# Mutating a minibinder against a pyridoxamine 5'-phosphate oxidase domain protein

The target is the pyridoxamine 5'-phosphate oxidase N-terminal domain-containing protein from Candidatus Woykebacteria.

Target sequence: MKPSRDELKKLIFDYLSINKRMSLATCKDNVPWAATVMYAYDDDLNIYFLSKIETRKVQNILTNSKVAVTINEVTGGIGKVRGIQLEGECMMVGGLEASKAYAIFLKRYFWLRDYIPSAKQMFSKAIRDRLFKITPKKIYYLDDERFGPGGREMLEL

Starting minibinder sequence: MTVEEFIEAIKKLEKFLKENGVNVSITEKRVIAKNDQDKIDVDFSDPDEITVNVDGEIYKLDRKKESPEAQSVLGMINGIIIFMAYMQ

This is the structural model for those sequences.
């Protein structure tokens, strides 16, 4: 049975809430790269992560904002596959947007690790890392049990 | 986030922060945020450099205008101050 747009959005949020890491694909000069990072997200389905600026993924993003993501840590075997696949654009965030995004990231980081980081730990991270926002264009939710084997539904943003 | 935007953002949050145990002191050249566990002191007195003191550890930031990196760091400092309200 095909979900409504609101139902699909809820399924995507529910799946985001139970995973911790994403595989992020970037590209520069037609050479792809992939790396695993922890993520946070907001109510508009934007995805956030922290990374040091000198990493290959950030150097790629600074010249080519187009990215893809897969999230599938919480999944079953054959006939029970679950996952998210998305494409979108990634940019370093600043200003008020960075303030809001970092608060969101810290809230999820605490939730995921079940401990409260010290201000010193948070600040050391903030001074050395940069904050990135992925704005999805298309999100696919894969769910064999709901949609049948190989079944997926797409949310266009 | 420019220095002016940072100060303005903290001023807008002042009531929320106080209600959640974060005391703030704001001047045109300095912002201090404190709760029972931590103190963050951000000093803009030097036109070339921002000095941030987190619980006695001092960090220096280049005050390079309109750099996305500099604006990201100030935004994240503001985010930490917001998160201090959660750490009660």

Nothing here is measured at the bench: every structure and every effect on binding is a computed prediction.

## Round 1

Do the binder mutations Y59K and S72T leave binding intact?

Prediction: Yes, essentially untouched, so the starting design remains the incumbent, the one to beat.

On the binder's fifth strand, Y59 lies against target F123 and hydrogen-bonds to target S124. Lysine gives up that bond, but its long chain still meets F123 and reaches target I127. Binder E57 takes over the bond to S124 while losing its salt bridge to target K120, so gains and losses may cancel. Position 72, in the binder's second helix, only grazes the target as either serine or threonine.

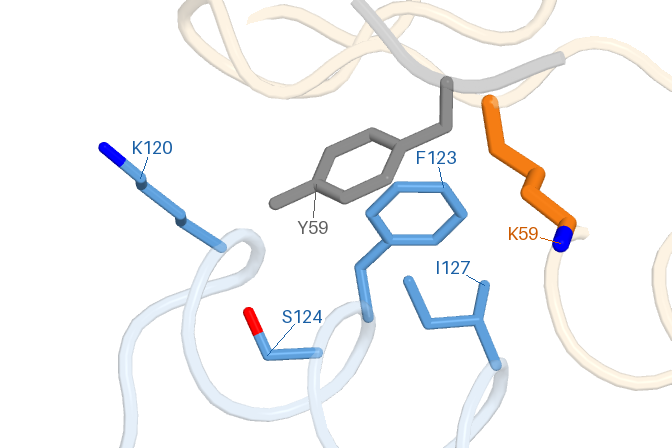
Y59K, with the old side chain in gray, the new one in orange, and target K120, F123, S124 and I127 in blue. In every panel, a dashed line is a polar contact in that particular model; only those that persist from model to model count as bonds in the text.

## Round 2

Is Q37K with F83L a gain-of-affinity pair?

Prediction: Yes, affinity improves greatly, and both mutations enter the incumbent.

Binder loop residue Q37 has no lasting contact with the target, whereas lysine hydrogen-bonds to the backbone of target P117 and rests against S118. In the binder's second helix, replacing F83 with leucine keeps target L106, K107 and M122 in reach and trades P117 for A103. Binder D55 also gains a hydrogen bond to the backbone of target K120. A better anchored loop and a more compact hydrophobic side chain could each help, but they arrive together and neither can claim the credit.

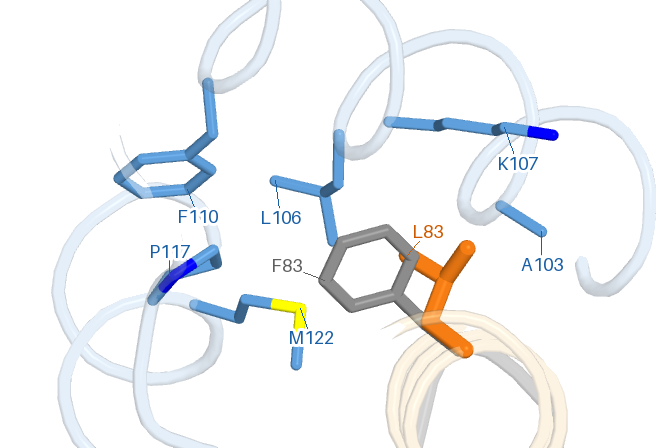
F83L beside target A103, L106, K107, F110, P117 and M122.

## Round 3

Does the variant with V52P and D55R outperform the incumbent at binding?

Prediction: No, it underperforms badly and is dropped.

In the incumbent, V52 on the fourth strand touches target F123, and loop residue D55 bonds to the backbone of target K120. The variant cannot be placed reliably on the target, so its contacts are unknown. Proline lacks the backbone NH used in strand pairing and may distort the sheet, while arginine would bring positive charge close to K120. Either could account for the loss.

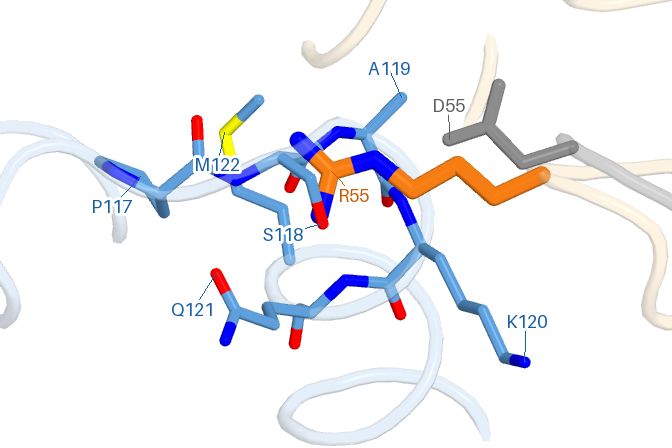
D55R near target P117 through M122, with the variant laid onto the incumbent's pose.

## Round 4

Can anyone tell me whether Y59R with I80L loses or gains affinity relative to the incumbent?

Prediction: It loses a great deal of affinity, and the incumbent stays.

Binder Y59 contacts target F123 and I127, while I80, on the second helix, nestles among target L106, A119, M122 and F123. No trustworthy complex emerges for the variant. Leucine matches isoleucine in size but branches farther from the backbone, which could matter in a snug site. Lysine was tolerated at position 59 in round 1, making I80L the likelier suspect, though arginine is not cleared.

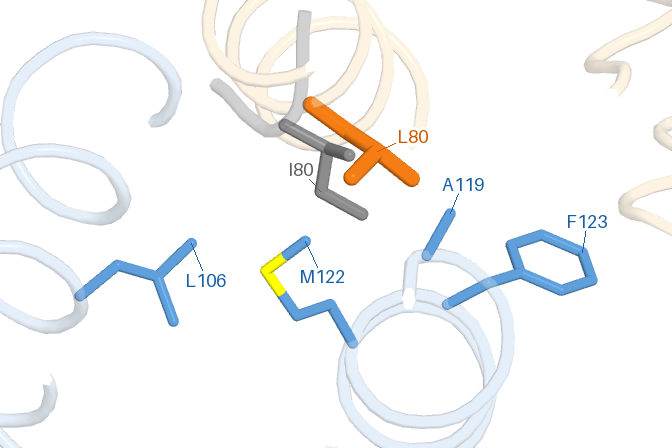
I80L among target L106, A119, M122 and F123.

## Round 5

Is binding to the target diminished in the variant with Y59E and V73I?

Prediction: Yes, sharply diminished, so the pair is set aside.

Binder Y59 and second-helix V73 both lean on target I127, and Y59 also meets target F123. The variant's placement is too uncertain to show what replaces these contacts. Isoleucine adds bulk that might crowd the site, and glutamate puts a charge beside nonpolar residues. This round cannot separate the two effects.

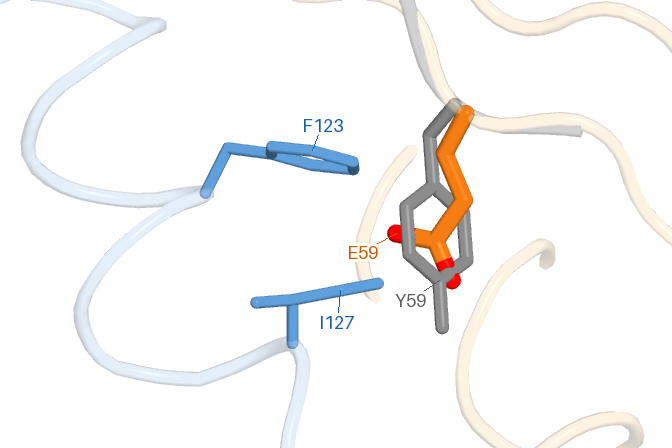
Y59E beside target F123 and I127, with the variant superimposed on the incumbent's pose.

## Round 6

Do D38R and G79E leave binding intact?

Prediction: No, they severely impair it, and neither is kept.

Binder loop residue D38 sits against target S118 and A119 and hydrogen-bonds to the A119 backbone. Binder G79, on the second helix, just brushes target S99 and A103. With no dependable structure for the variant, we can only infer the cause. Arginine cannot accept a backbone hydrogen bond as aspartate can, and glutamate may need room that glycine does not.

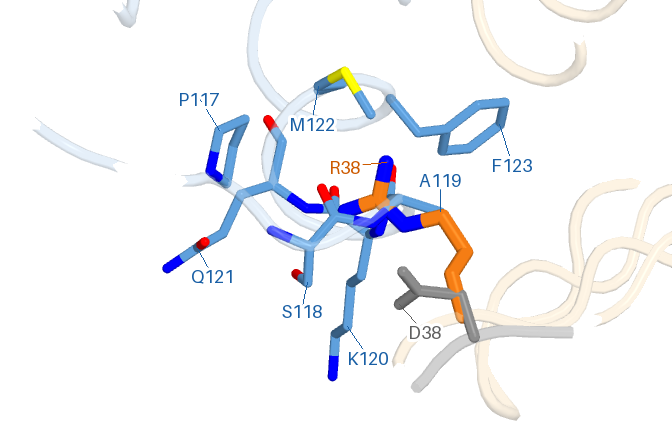
D38R near target P117 through F123, with the variant laid onto the incumbent's pose.

## Round 7

Is I80Y a gain-of-affinity mutation?

Prediction: No, it reduces affinity drastically, and I80 stays.

This mutation comes alone, so the loss belongs to binder position 80. Isoleucine there is surrounded by the nonpolar side chains of target L106, A119, M122 and F123. The tyrosine variant finds no convincing way to dock. Its large, flat ring probably mismatches the space, and burying its hydroxyl could add to the cost.

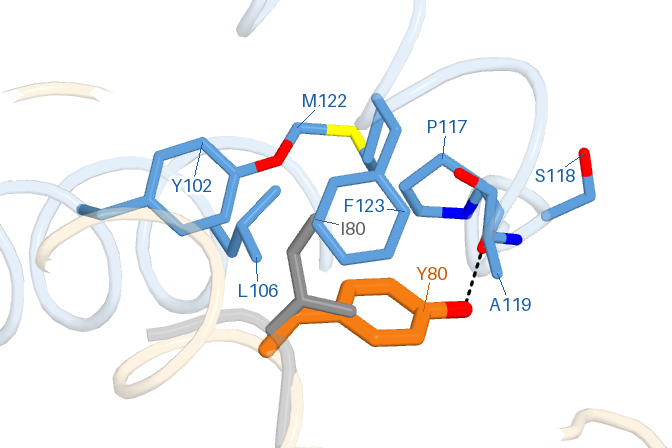
I80Y with nearby target residues, including Y102, L106, A119, M122 and F123.

## Round 8

Does the variant with K37Y and L83E outperform the incumbent?

Prediction: No, it underperforms by a wide margin and is discarded.

Tyrosine at binder position 37 loses lysine's hold on target P117 and S118 and forms nothing stable in its place. Glutamate at binder position 83 still reaches target A103 and M122 but lets go of L106 and K107. You might expect a salt bridge with K107, yet none appears. Both a released loop and a charge on a largely hydrophobic patch may contribute.

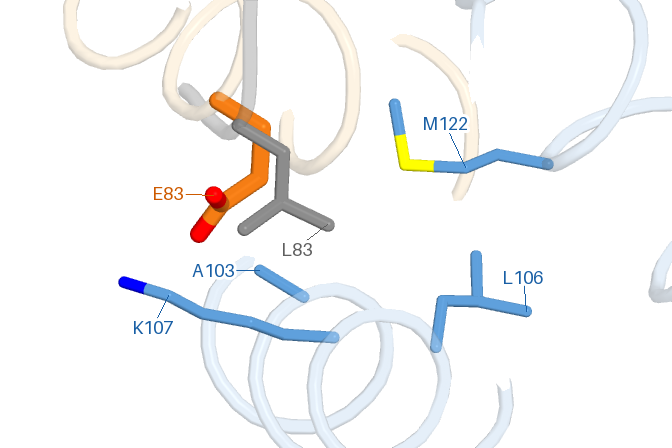
L83E beside target A103, L106, K107 and M122.

## Round 9

Would you say the E57Q variant loses or gains affinity relative to the incumbent?

Prediction: Neither gain nor loss, and the incumbent keeps E57.

On the binder's fifth strand, E57 forms a salt bridge with target K120. Neutral glutamine gives up the bridge but stays against K120, touches target F123 and hydrogen-bonds to target S124. The charge pair seems dispensable, perhaps because it contributes little or because the new contacts compensate.

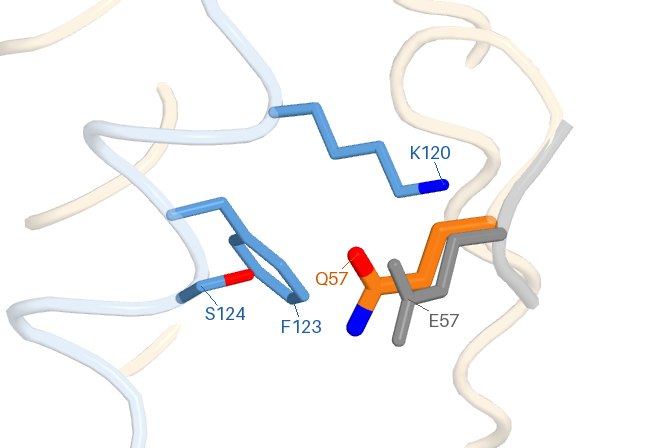
E57Q beside target K120, F123 and S124.

## Round 10

Is binding diminished in the N78V variant?

Prediction: No, it is enhanced, and N78V joins the incumbent.

Asparagine and valine at this position in the binder's second helix both rest against target S99. The differences appear nearby: the backbone of binder G75 now hydrogen-bonds to S99, and binder M87 reaches target M122. Asparagine had already lost its own hydrogen bond to S99 in round 2, so valine may remove an underused polar group and let the helix settle more favorably.

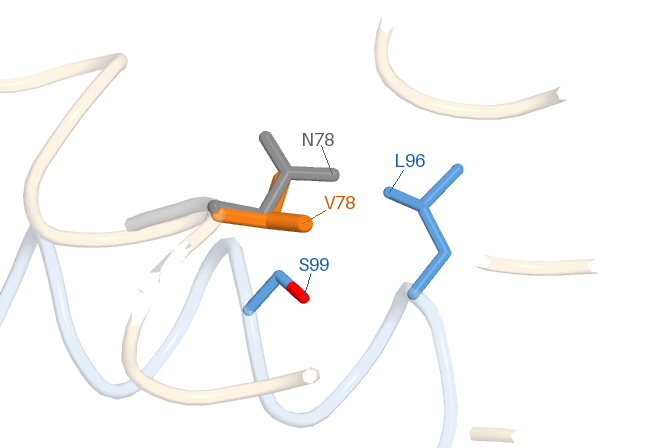
N78V beside target L96 and S99.

## Round 11

Does I80F leave binding intact?

Prediction: No, it impairs binding heavily and is rejected.

In the incumbent, binder I80 contacts target A119, M122 and F123. With phenylalanine, no bound arrangement can be trusted. Compare round 7: this ring has no hydroxyl and still fails, so polarity alone cannot explain the tyrosine result. The site appears to select for shape, which would also fit the loss with the leucine-containing pair in round 4.

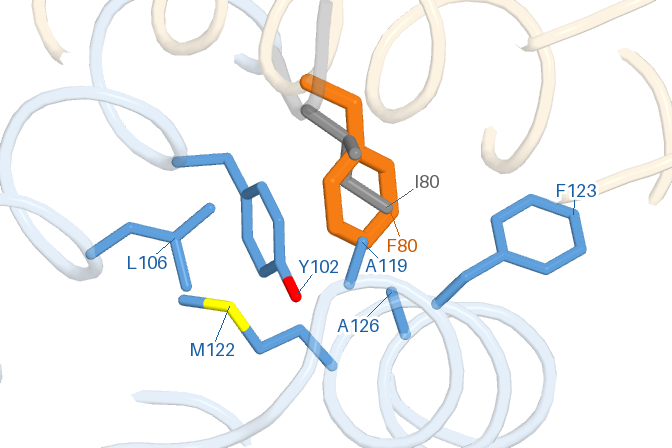
I80F among target Y102, L106, A119, M122, F123 and A126.

## Round 12

Is Y59E with M76L a gain-of-affinity pair?

Prediction: Yes, affinity improves, and both mutations are carried forward.

Glutamate at binder position 59 preserves tyrosine's contacts with target F123 and I127 and adds a salt bridge to target R128. On the binder's second helix, L76 meets target Y102, F123, A126 and I127, just as methionine does. The new charge pair may help, as may a less flexible side chain at 76, but neither is tested alone.

Recall that Y59E fared badly alongside V73I in round 5. Glutamate is evidently tolerable here, which casts suspicion on V73I, although the present design also differs at positions 76 and 78.

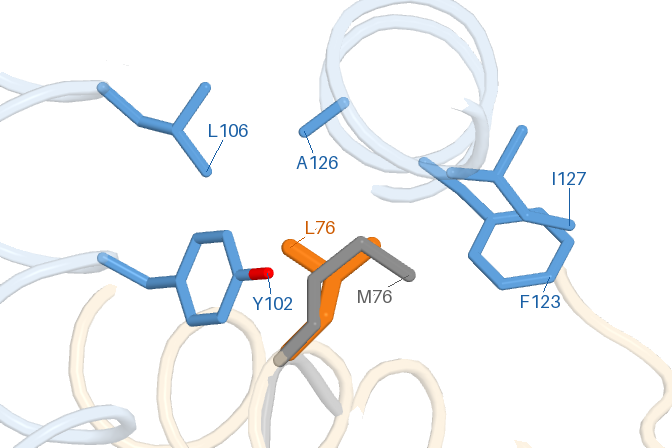
M76L among target Y102, L106, F123, A126 and I127.

## Round 13

Does the variant with K37E and E57Q outperform the incumbent?

Prediction: No, it falls far short, and the incumbent stands.

Glutamate at binder position 37 loses the hydrogen bond to the target P117 backbone and the contact with S118. Unlike lysine, its charged side chain cannot donate a hydrogen bond to a carbonyl. Binder Q57 keeps target K120 and adds F123 and S124, as in round 9. Since E57Q alone made little difference in that earlier design, K37E is the probable cause.

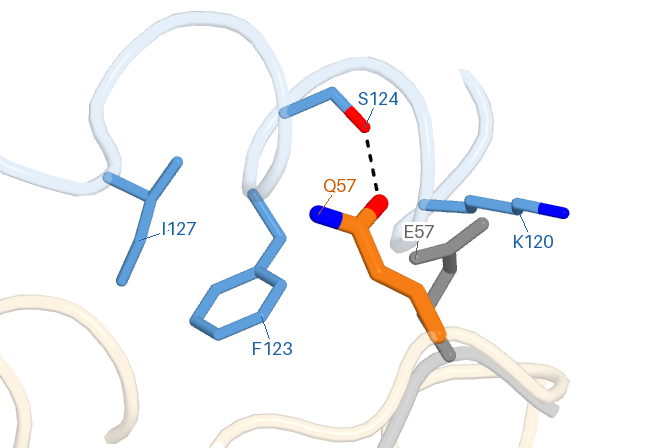
E57Q beside target K120, F123, S124 and I127.

## Round 14

Who can tell me whether V54H loses or gains affinity relative to the incumbent?

Prediction: It loses affinity steeply, so V54 is retained.

On the binder's fourth strand, V54 fits against target A119 and F123, which binder I80 also touches. The histidine variant yields no credible complex to inspect. A larger, polar ring plausibly disrupts this closely fitted hydrophobic cluster.

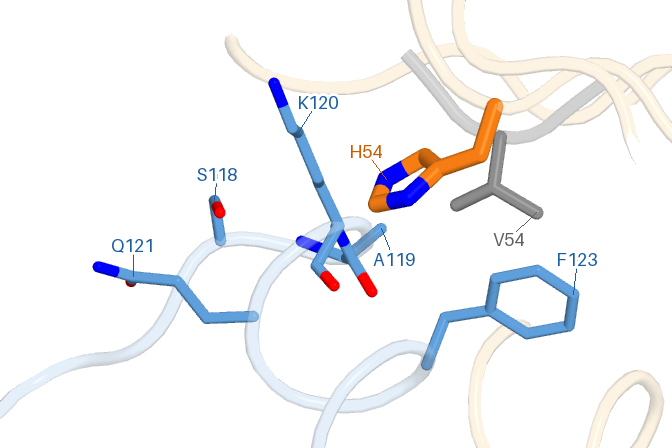
V54H near target S118, A119, K120, Q121 and F123, with the variant superimposed on the incumbent's pose.

## Round 15

Is binding diminished in the variant with I82V and M87W?

Prediction: No, it is undiminished, but no better, so the incumbent is unchanged.

Both positions lie toward the end of the binder's second helix. Shortening I82 to valine loses its contact with target A103. Tryptophan keeps methionine's contacts with target P117 and M122 and adds K107 and I116, while binder Y86 gains a hydrogen bond to target K107. The changes may offset each other, but the contacts alone do not explain why the broader footprint brings no gain.

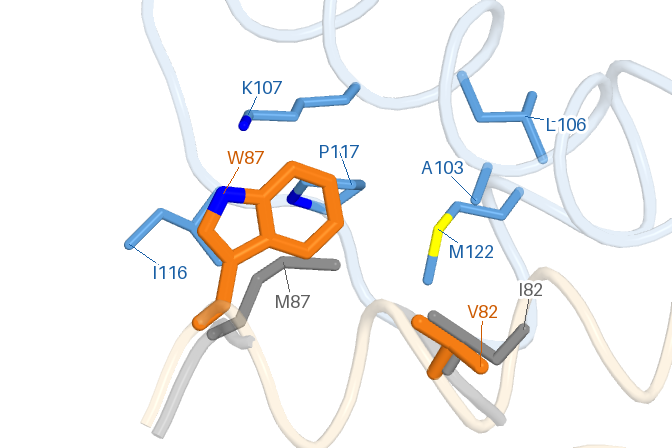
M87W and I82V beside target A103, L106, K107, I116, P117 and M122.

## What does this target want from a binder?

The best design overall is the incumbent from round 12, carrying Q37K, Y59E, M76L, N78V and F83L. It is predicted to bind far better than the start, and its interface is modelled with confidence.

Final sequence: MTVEEFIEAIKKLEKFLKENGVNVSITEKRVIAKNDKDKIDVDFSDPDEITVNVDGEIEKLDRKKESPEAQSVLGLIVGIIILMAYMQ

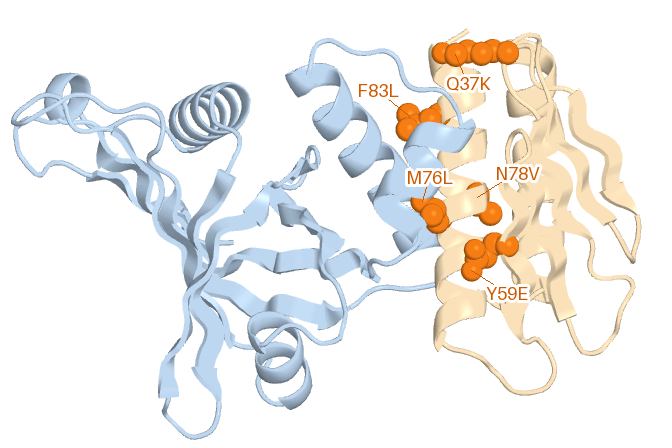
The final complex, with the target in pale blue, the binder in pale orange and the side chains that differ from the start as orange spheres.

The predictions favor aliphatic side chains around target F123, supplied by binder V52, V54, V73, L76, I77 and I80. Binder L83 extends this surface to target A103, L106 and M122, and valine is preferred to asparagine at binder position 78, beside target S99.

Around that core, they favor side chains that hydrogen-bond to the target's backbone: binder K37 to P117, D38 to A119 and D55 to K120. Binder E59 pairs with target R128, though its predicted benefit is seen only together with L76. Binder position 57 accepts either glutamate or glutamine.

The predictions argue most directly against aromatic rings at binder position 80 and histidine at 54. Paired mutations also cast doubt, less conclusively, on replacing binder K37, on arginine at 38, 55 or 59, on proline at 52, on glutamate at 79 or 83, and even on the modest-looking V73I and I80L.